Researcher: The target is a Clp R domain-containing protein from Actinomycetota: MFEKFTAGARTTVTRALEEARLRGDRRIGTEHLLLGILHEPDSAAVRCLGIDLDDARTALADLDRSALAAIGIDVRGVERPPVPASRKRTPFTSGARSVLPRALGEVKQTGGRRLGPEHLLLALLDRERPDPAAELLGLLGVDRTAVRQRLRETDAAA

The starting minibinder has 63 residues: ETPFERRVRRAYELLAEYVEEKMREGETPTAREMTRFLRRRGFSRFIAANVTHWIQFEMRAEQ

Predicted starting complex, target first:
């Protein structure tokens, strides 16, 4: 019987949902999946990334401000309210939906048996601008090639 | 996109459509029903289980 997700991957998606809702976002995007990964600081994924959750949240808020400013919208002092707890669904964006096929491909390529946060991260590292995760990683100065290499070396050694 | 990734994407599309139709009818399919739907269509246990689990996150009400 194949396992569905590791506990870590399950936590990642759960935390991504929470991050989306706290931001007032109606869909779970690749940026939220990245934040979700950062909720597990002891994971191999986070150790390979070398960034922390608070810095990523700040960077994401800066991206929002910059995007709105570029189209002439000034949101100084305005914050979106969190999504109410009574909302029934928060679907994935199309970009976030594309993460699953790629992440399962990584499980298969590395001989793994379960989807873990490292596979989700590998899939996110393959995203290209203007994808929100790619933008966020770029703003944070993440060397995506180096992180990808470290992740695959860690997986192969196991 | 590899052939495997294309197959996962296809499984996702089919299951999402199935779930949407069921919910329109006032039903919420179980994980077992969702997995069986994909298995009957020739998807592996690995694909069916993971796609089912992923879509279940979209279906969840708030905690």
């Amino acid at each position: 019987m194949f396992e569905k997700f590791t506990a870590g991957a399950r936590t990642t998606v759960t935390r991504a949902l929470e991050e989306a809702r706290l931001r007032g976002d109606r869909r779970i995007g690749t940026e939220h999946l990245l934040l979700g990964i950062l909720h597990e600081p002891d994971s191999a994924a986070v150790r390979c990334l070398g960034i922390d959750l608070d810095d990523a949240r700040t960077a994401l808020a800066d991206l929002d401000r910059s995007a709105l400013a570029a189209i002439g919208i000034d949101v100084r002092g305005v914050e979106r309210p969190p999504v109410p707890a009574s909302r029934k669904r928060t679907p994935f964006t199309s970009g976030a939906r594309s993460v699953l096929p790629r992440a399962l491909g990584e499980v298969k390529q590395t001989g793994g048996r379960r989807l873990g946060p490292e596979h989700l991260l590998l899939a996110l590292l393959d995203r290209e601008r203007p994808d929100p995760a790619a933008e966020l990683l770029g703003l944070l100065g993440v060397d995506r090639t180096a992180v990808r290499q470290r992740l695959r070396e860690t997986d192969a050694a196991a | 996109e590899t052939p495997f990734e294309r197959r996962v994407r296809r499984a996702y599309e089919l299951l999402a459509e199935y779930v949407e139709e069921k919910m329109r009818e006032g039903e919420t399919p179980t994980a077992r029903e969702m997995t069986r739907f994909l298995r009957r269509r020739g998807f592996s246990r690995f694909i069916a289980a993971n796609v089912t689990h992923w879509i279940q996150f979209e279906m969840r009400a708030e905690q």

Where does it sit?

Modeller: Binder helix 1 lies along target R97 to K108, while helix 3 sets W54 and F57 into a hydrophobic patch around target V13 and F92. All structures and outcomes here are computed, with no experiment behind them.

Researcher: The opening round makes Y12F and H53M in the binder. Y12 touches target R97, and H53 target F5 and R10. I claim the variant binds better. Agree?

Modeller: Agree, it is predicted to, and it becomes the incumbent. F12 adds target L100, and M53 lies against target T6 and R10. Extra hydrophobic packing may help, though neither mutation is isolated.

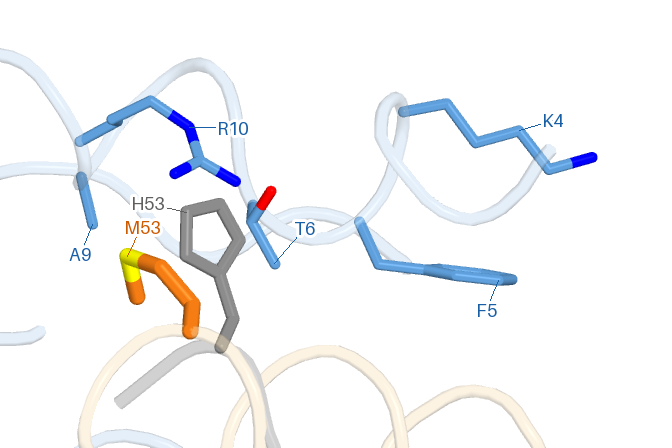
H53M beside target F5, T6 and R10, with the old side chain gray, the new orange and target residues blue. Throughout, dashed lines are the polar contacts of just the one model drawn; the text goes by what most predictions agree on, which may be fewer bonds.

Researcher: Binder R45 rests on target F2, and Q56 grazes target R10. If the incumbent acquires R45E and Q56R, which way does binding move?

Modeller: Sharply downward, in the prediction. The binder docks differently, with E45 brushing target G24 to R26 and R56 lacking a steady partner. Either charge change could be responsible.

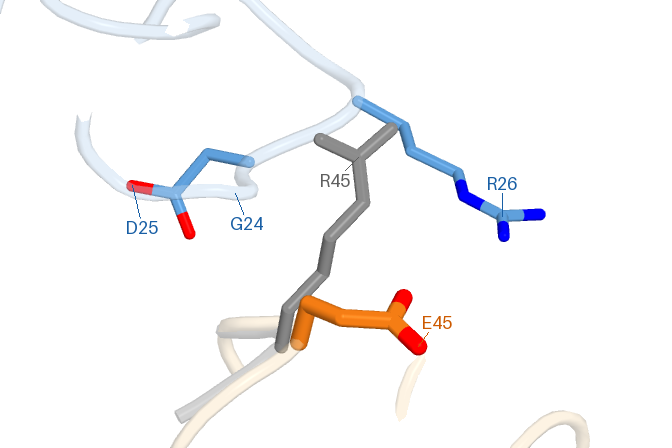
R45E near target G24, D25 and R26, with the binders superimposed.

Researcher: Binder E5 touches target P101 and forms a salt bridge with target R102. Does E5H tighten or loosen binding?

Modeller: It loosens predicted binding greatly. The binder shifts, H5 meets target A67, and contacts with target F2 and F5 are lost. The salt bridge probably helps position helix 1.

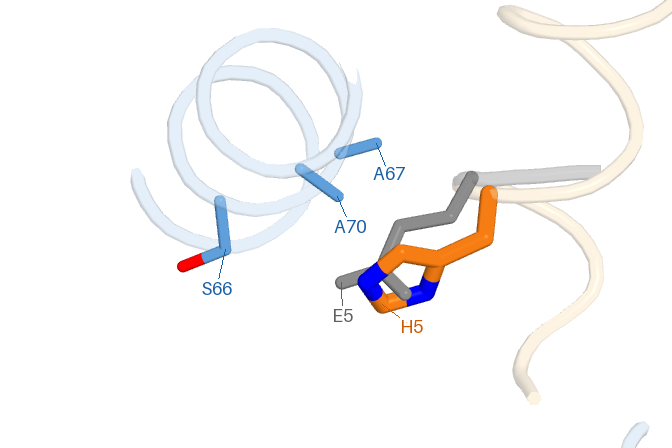
E5H near target S66, A67 and A70, with the binders superimposed.

Researcher: Binder F57 covers target R10, V13, T14 and F92; E62 pairs with target R21 and makes a backbone hydrogen bond to target S86. Your verdict on F57M with E62A?

Modeller: Far looser, as modelled, with no reliable placement. Losing a ring and a salt bridge together may be too much.

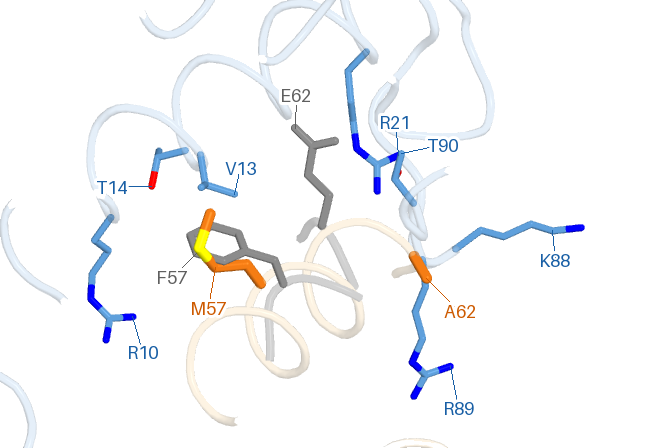
F57M and E62A overlaid on the incumbent's pose, near target R10, V13 and R21.

Researcher: Binder F4 contacts target L104, G105 and K108. E58 touches target P91, bonds to target F92's backbone and pairs with target R97. Do F4L and E58N weaken binding?

Modeller: Yes, much weaker binding is expected. L4 keeps only target K108, N58 only target F92, and binder E62 loses both its bonds. Reduced packing and lost charge pairing may both contribute.

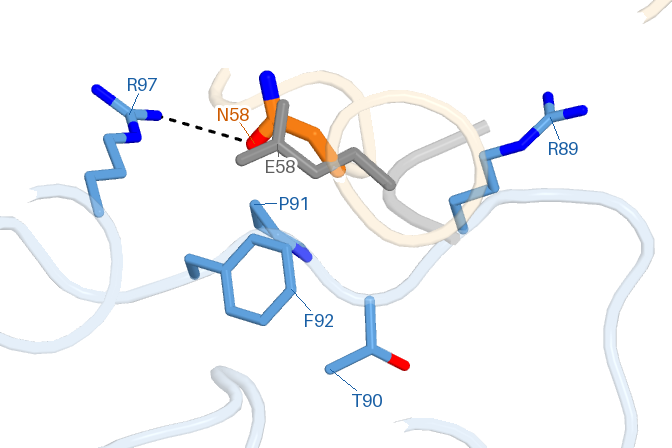
E58N beside target P91, F92 and R97.

Researcher: Binder F12 touches target R97 and L100. N50 hydrogen-bonds to target F5's backbone and contacts target T6, L104 and L115. Would F12Q with N50G leave binding unaffected?

Modeller: No, predicted binding rises, making this the incumbent. Q12 hydrogen-bonds to target R97's backbone and meets target L100 and P101. G50 only skims the surface, while binder V8 gains target L100. The new bond may help, or glycine may allow closer seating.

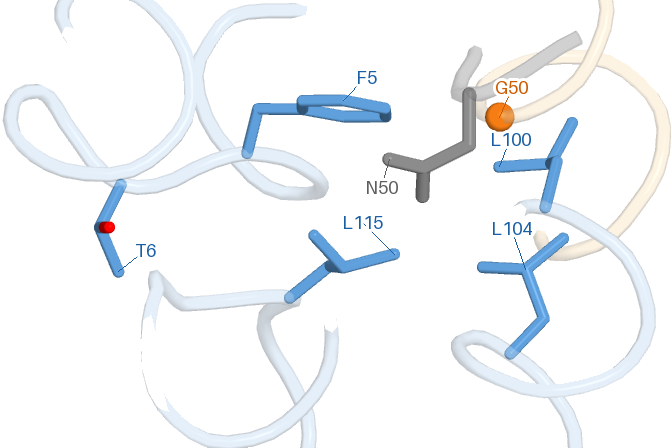
N50G among target F5, T6, L100, L104 and L115.

Researcher: Binder M53 meets target F5 and R10; F57 meets target R10, V13 and F92. Suppose I claim M53A with F57W binds better.

Modeller: Disagree; it is predicted to bind far worse. In a different pose, A53 grazes target I73 and W57 has no lasting contact. Shrinking one side chain while enlarging its neighbour may spoil the fit.

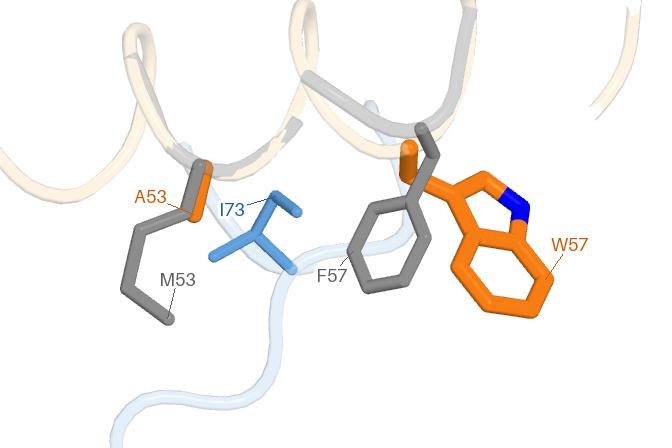
F57W and M53A near target I73, with the binders superimposed.

Researcher: Binder F4 still spans target L104, G105 and K108, and A49 touches target K4. Where would F4L with A49I take binding?

Modeller: Far downward, by the prediction. The binder shifts, I49 meets target F2, and binder F46 loses target V107. L4 again keeps only target K108, suggesting leucine cannot cover the ring's footprint, though A49I may share the blame.

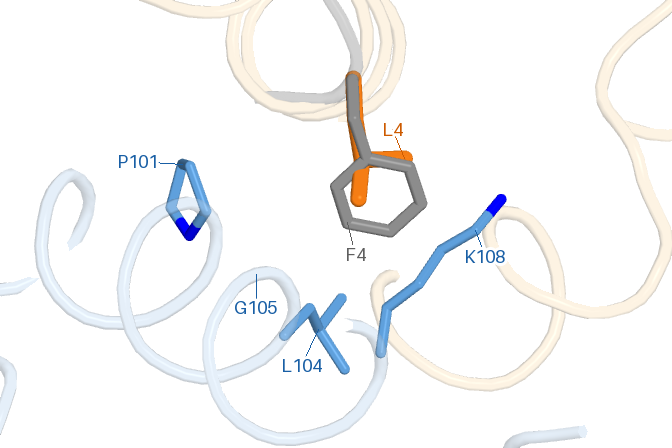
F4L beside target L104, G105 and K108.

Researcher: With F4 on that same patch and binder M53 against target F5 and R10, do F4Y and M53Q tighten or loosen binding?

Modeller: They loosen it severely in the model, and no dependable pose emerges. Both add polar groups, which may be costly to bury.

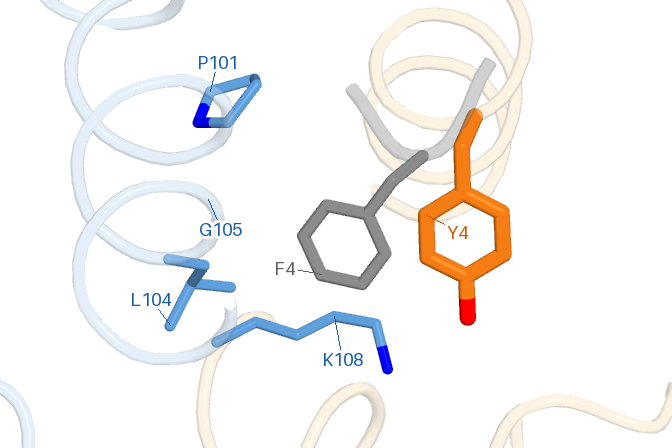
F4Y overlaid on the incumbent's pose, near target L104, G105 and K108.

Researcher: Binder E5 pairs with target R102, and W54 nestles among target F5, V13, L33, F92, V99, L100 and L120. E5F with W54K: tighter, looser or the same?

Modeller: Far looser, as computed, with no credible docking. Lysine in a hydrophobic pocket should be costly, but the salt bridge is removed too.

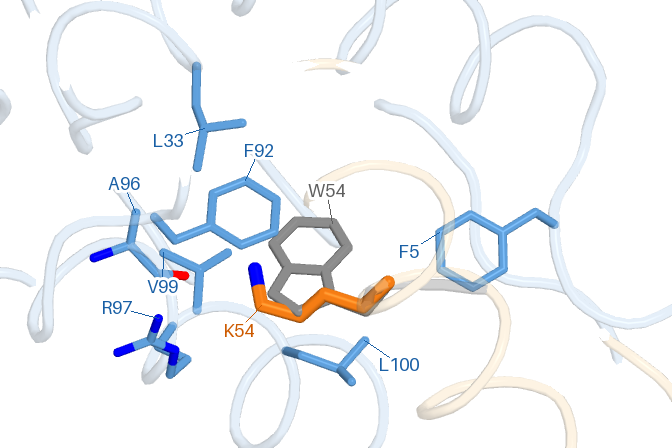
W54K overlaid on the incumbent's pose, among target L33, F92, V99 and L100.

Researcher: Binder E58 engages target P91, F92 and R97, while loop residue A61 brushes target R87 and K88. Do E58A and A61Q make a weaker binder?

Modeller: Yes, a far weaker one is predicted, with its placement uncertain. Alanine cannot make glutamate's side-chain bonds, a plausible cause, though A61Q is not excluded.

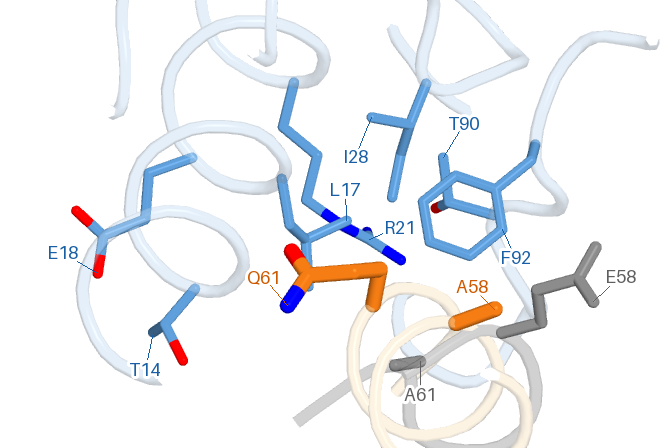
E58A and A61Q overlaid on the incumbent's pose, near target R21, T90 and F92.

Researcher: Binder F46 contacts target K4, L104, V107 and K108, and F57 target R10, V13 and F92. Is binding unaffected by F46L with F57M?

Modeller: No, modelled binding drops steeply. The binder relocates, putting L46 against target A61, D64, V75 and V78, and M57 near target I73. Removing both rings may leave too little to hold helix 3 in place.

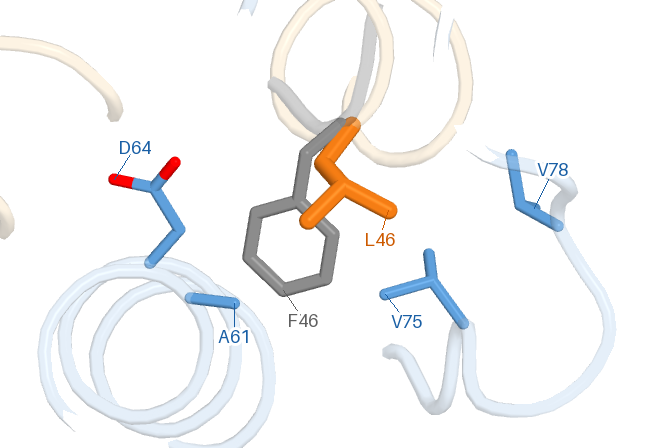
F46L near target A61, D64, V75 and V78, with the binders superimposed.

Researcher: Binder R60 has no steady target contact. The claim this round is that R60L binds better. Agree?

Modeller: Agree, the prediction improves, and this is now the incumbent. L60 merely grazes target R89. Binder F57 gains target T14, but F46 loses target L104 and V107, and E58 its hydrogen bond to target F92. These contacts don't explain the gain.

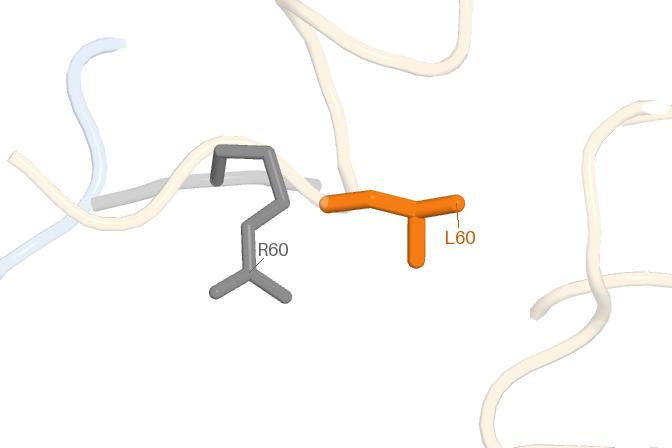
R60L with the binders superimposed and no target residue close enough to draw.

Researcher: Binder E5 still meets target P101 and R102. Which way would E5Y move binding?

Modeller: Steeply downward, as predicted, leaving no trustworthy pose. As with histidine, a ring seems no substitute for the negative charge facing target R102.

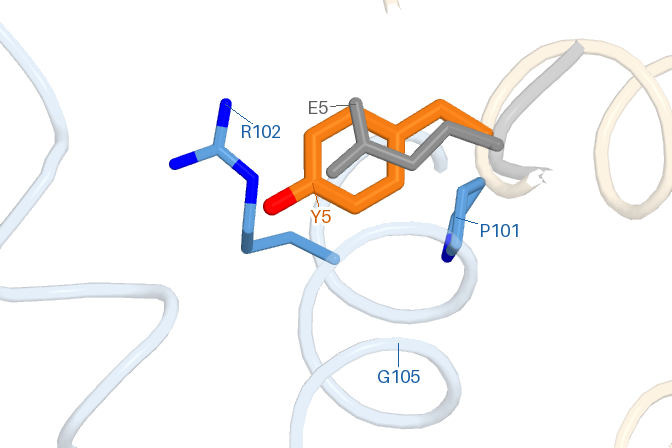
E5Y overlaid on the incumbent's pose, near target P101, R102 and G105.

Researcher: Binder Q56 now hydrogen-bonds to target R10, and E62 has no stable partner. With Q56N and E62P, is binding tightened or loosened?

Modeller: Neither, in the prediction, so the incumbent stays. N56 loses the bond and P62 brushes target R21. That hydrogen bond appears dispensable.

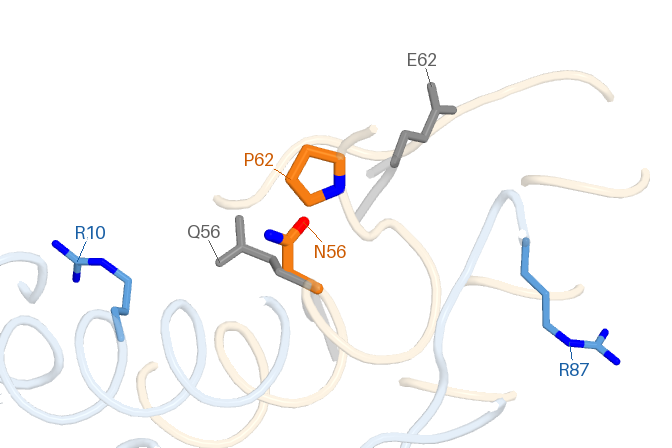
E62P and Q56N with target R10 and R87.

Researcher: Binder F57 lies on target R10, V13, T14 and F92. Your verdict on F57L?

Modeller: About the same predicted binding, so F57 is kept. L57 holds target R10 and V13, and binder E58 regains its bond to target F92's backbone, perhaps compensating. A ring here seems optional.

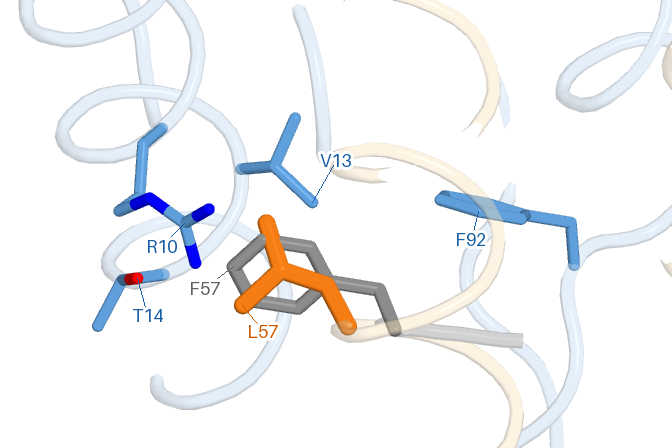
F57L beside target R10, V13, T14 and F92.

Researcher: Binder E58 contacts target P91 and F92 and pairs with target R97; L60 skims target R89. Do E58I and L60F weaken binding?

Modeller: Yes, it is modelled as weaker. I58 retains only target F92, and F60 makes no consistent contact. The lost salt bridge is the likelier cause.

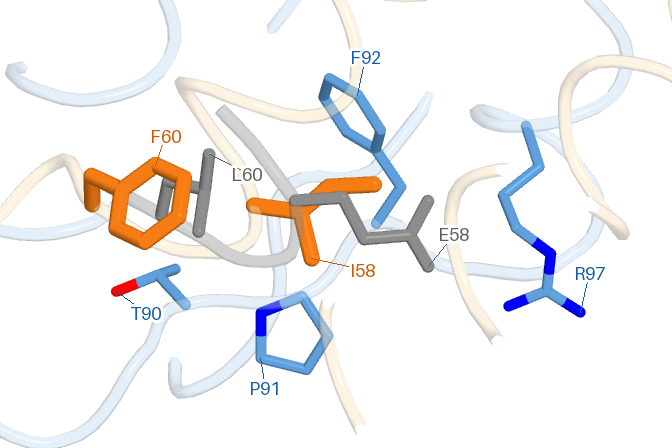
E58I and L60F with target P91, F92 and R97.

Researcher: Binder E5 contacts target P101 and R102, and V51 touches target L100. Would E5L with V51I leave binding unaffected?

Modeller: No, expected binding falls greatly, with no settled pose. That fits the other replacements of E5, although the larger I51 might also crowd target L100.

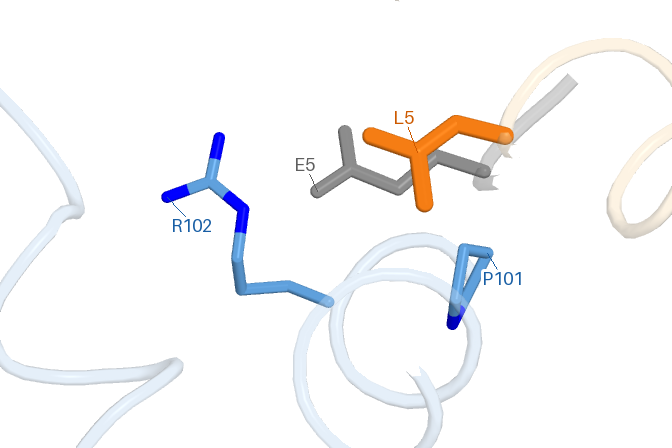
E5L overlaid on the incumbent's pose, near target P101 and R102.

Researcher: Which design is best overall?

Modeller: The one carrying Y12Q, N50G, H53M and R60L, with a confident interface and far better predicted binding than the start: ETPFERRVRRAQELLAEYVEEKMREGETPTAREMTRFLRRRGFSRFIAAGVTMWIQFEMLAEQ

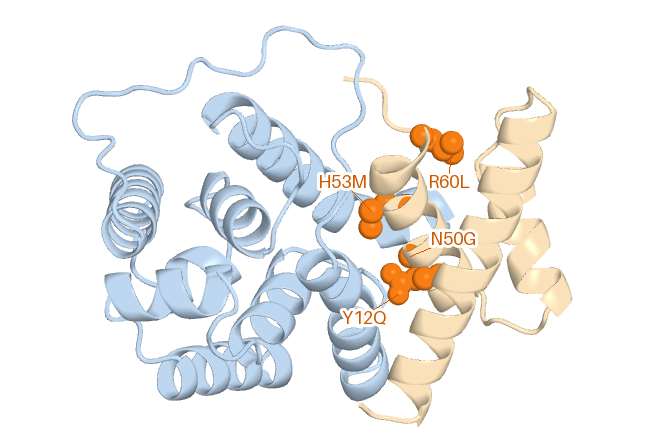
The final complex, with the target pale blue, the binder pale orange and side chains that differ from the start as orange spheres.

Researcher: What does this target want from a binder?

Modeller: The predictions favor a hydrophobic centre flanked by acids. Binder W54 fills the pocket around target L33, F92 and L100, phenylalanine or leucine at 57 covers target V13, and F4 lies across target L104 to K108. E5 pairs with target R102 and E58 with target R97. Glutamine at 12 with glycine at 50 is favored, as is leucine at 60, and methionine fits at 53.

Above all, avoid replacing E5. Changes to binder F4, R45, F46, M53, W54 and E58 also look risky, though that evidence comes only from paired mutations.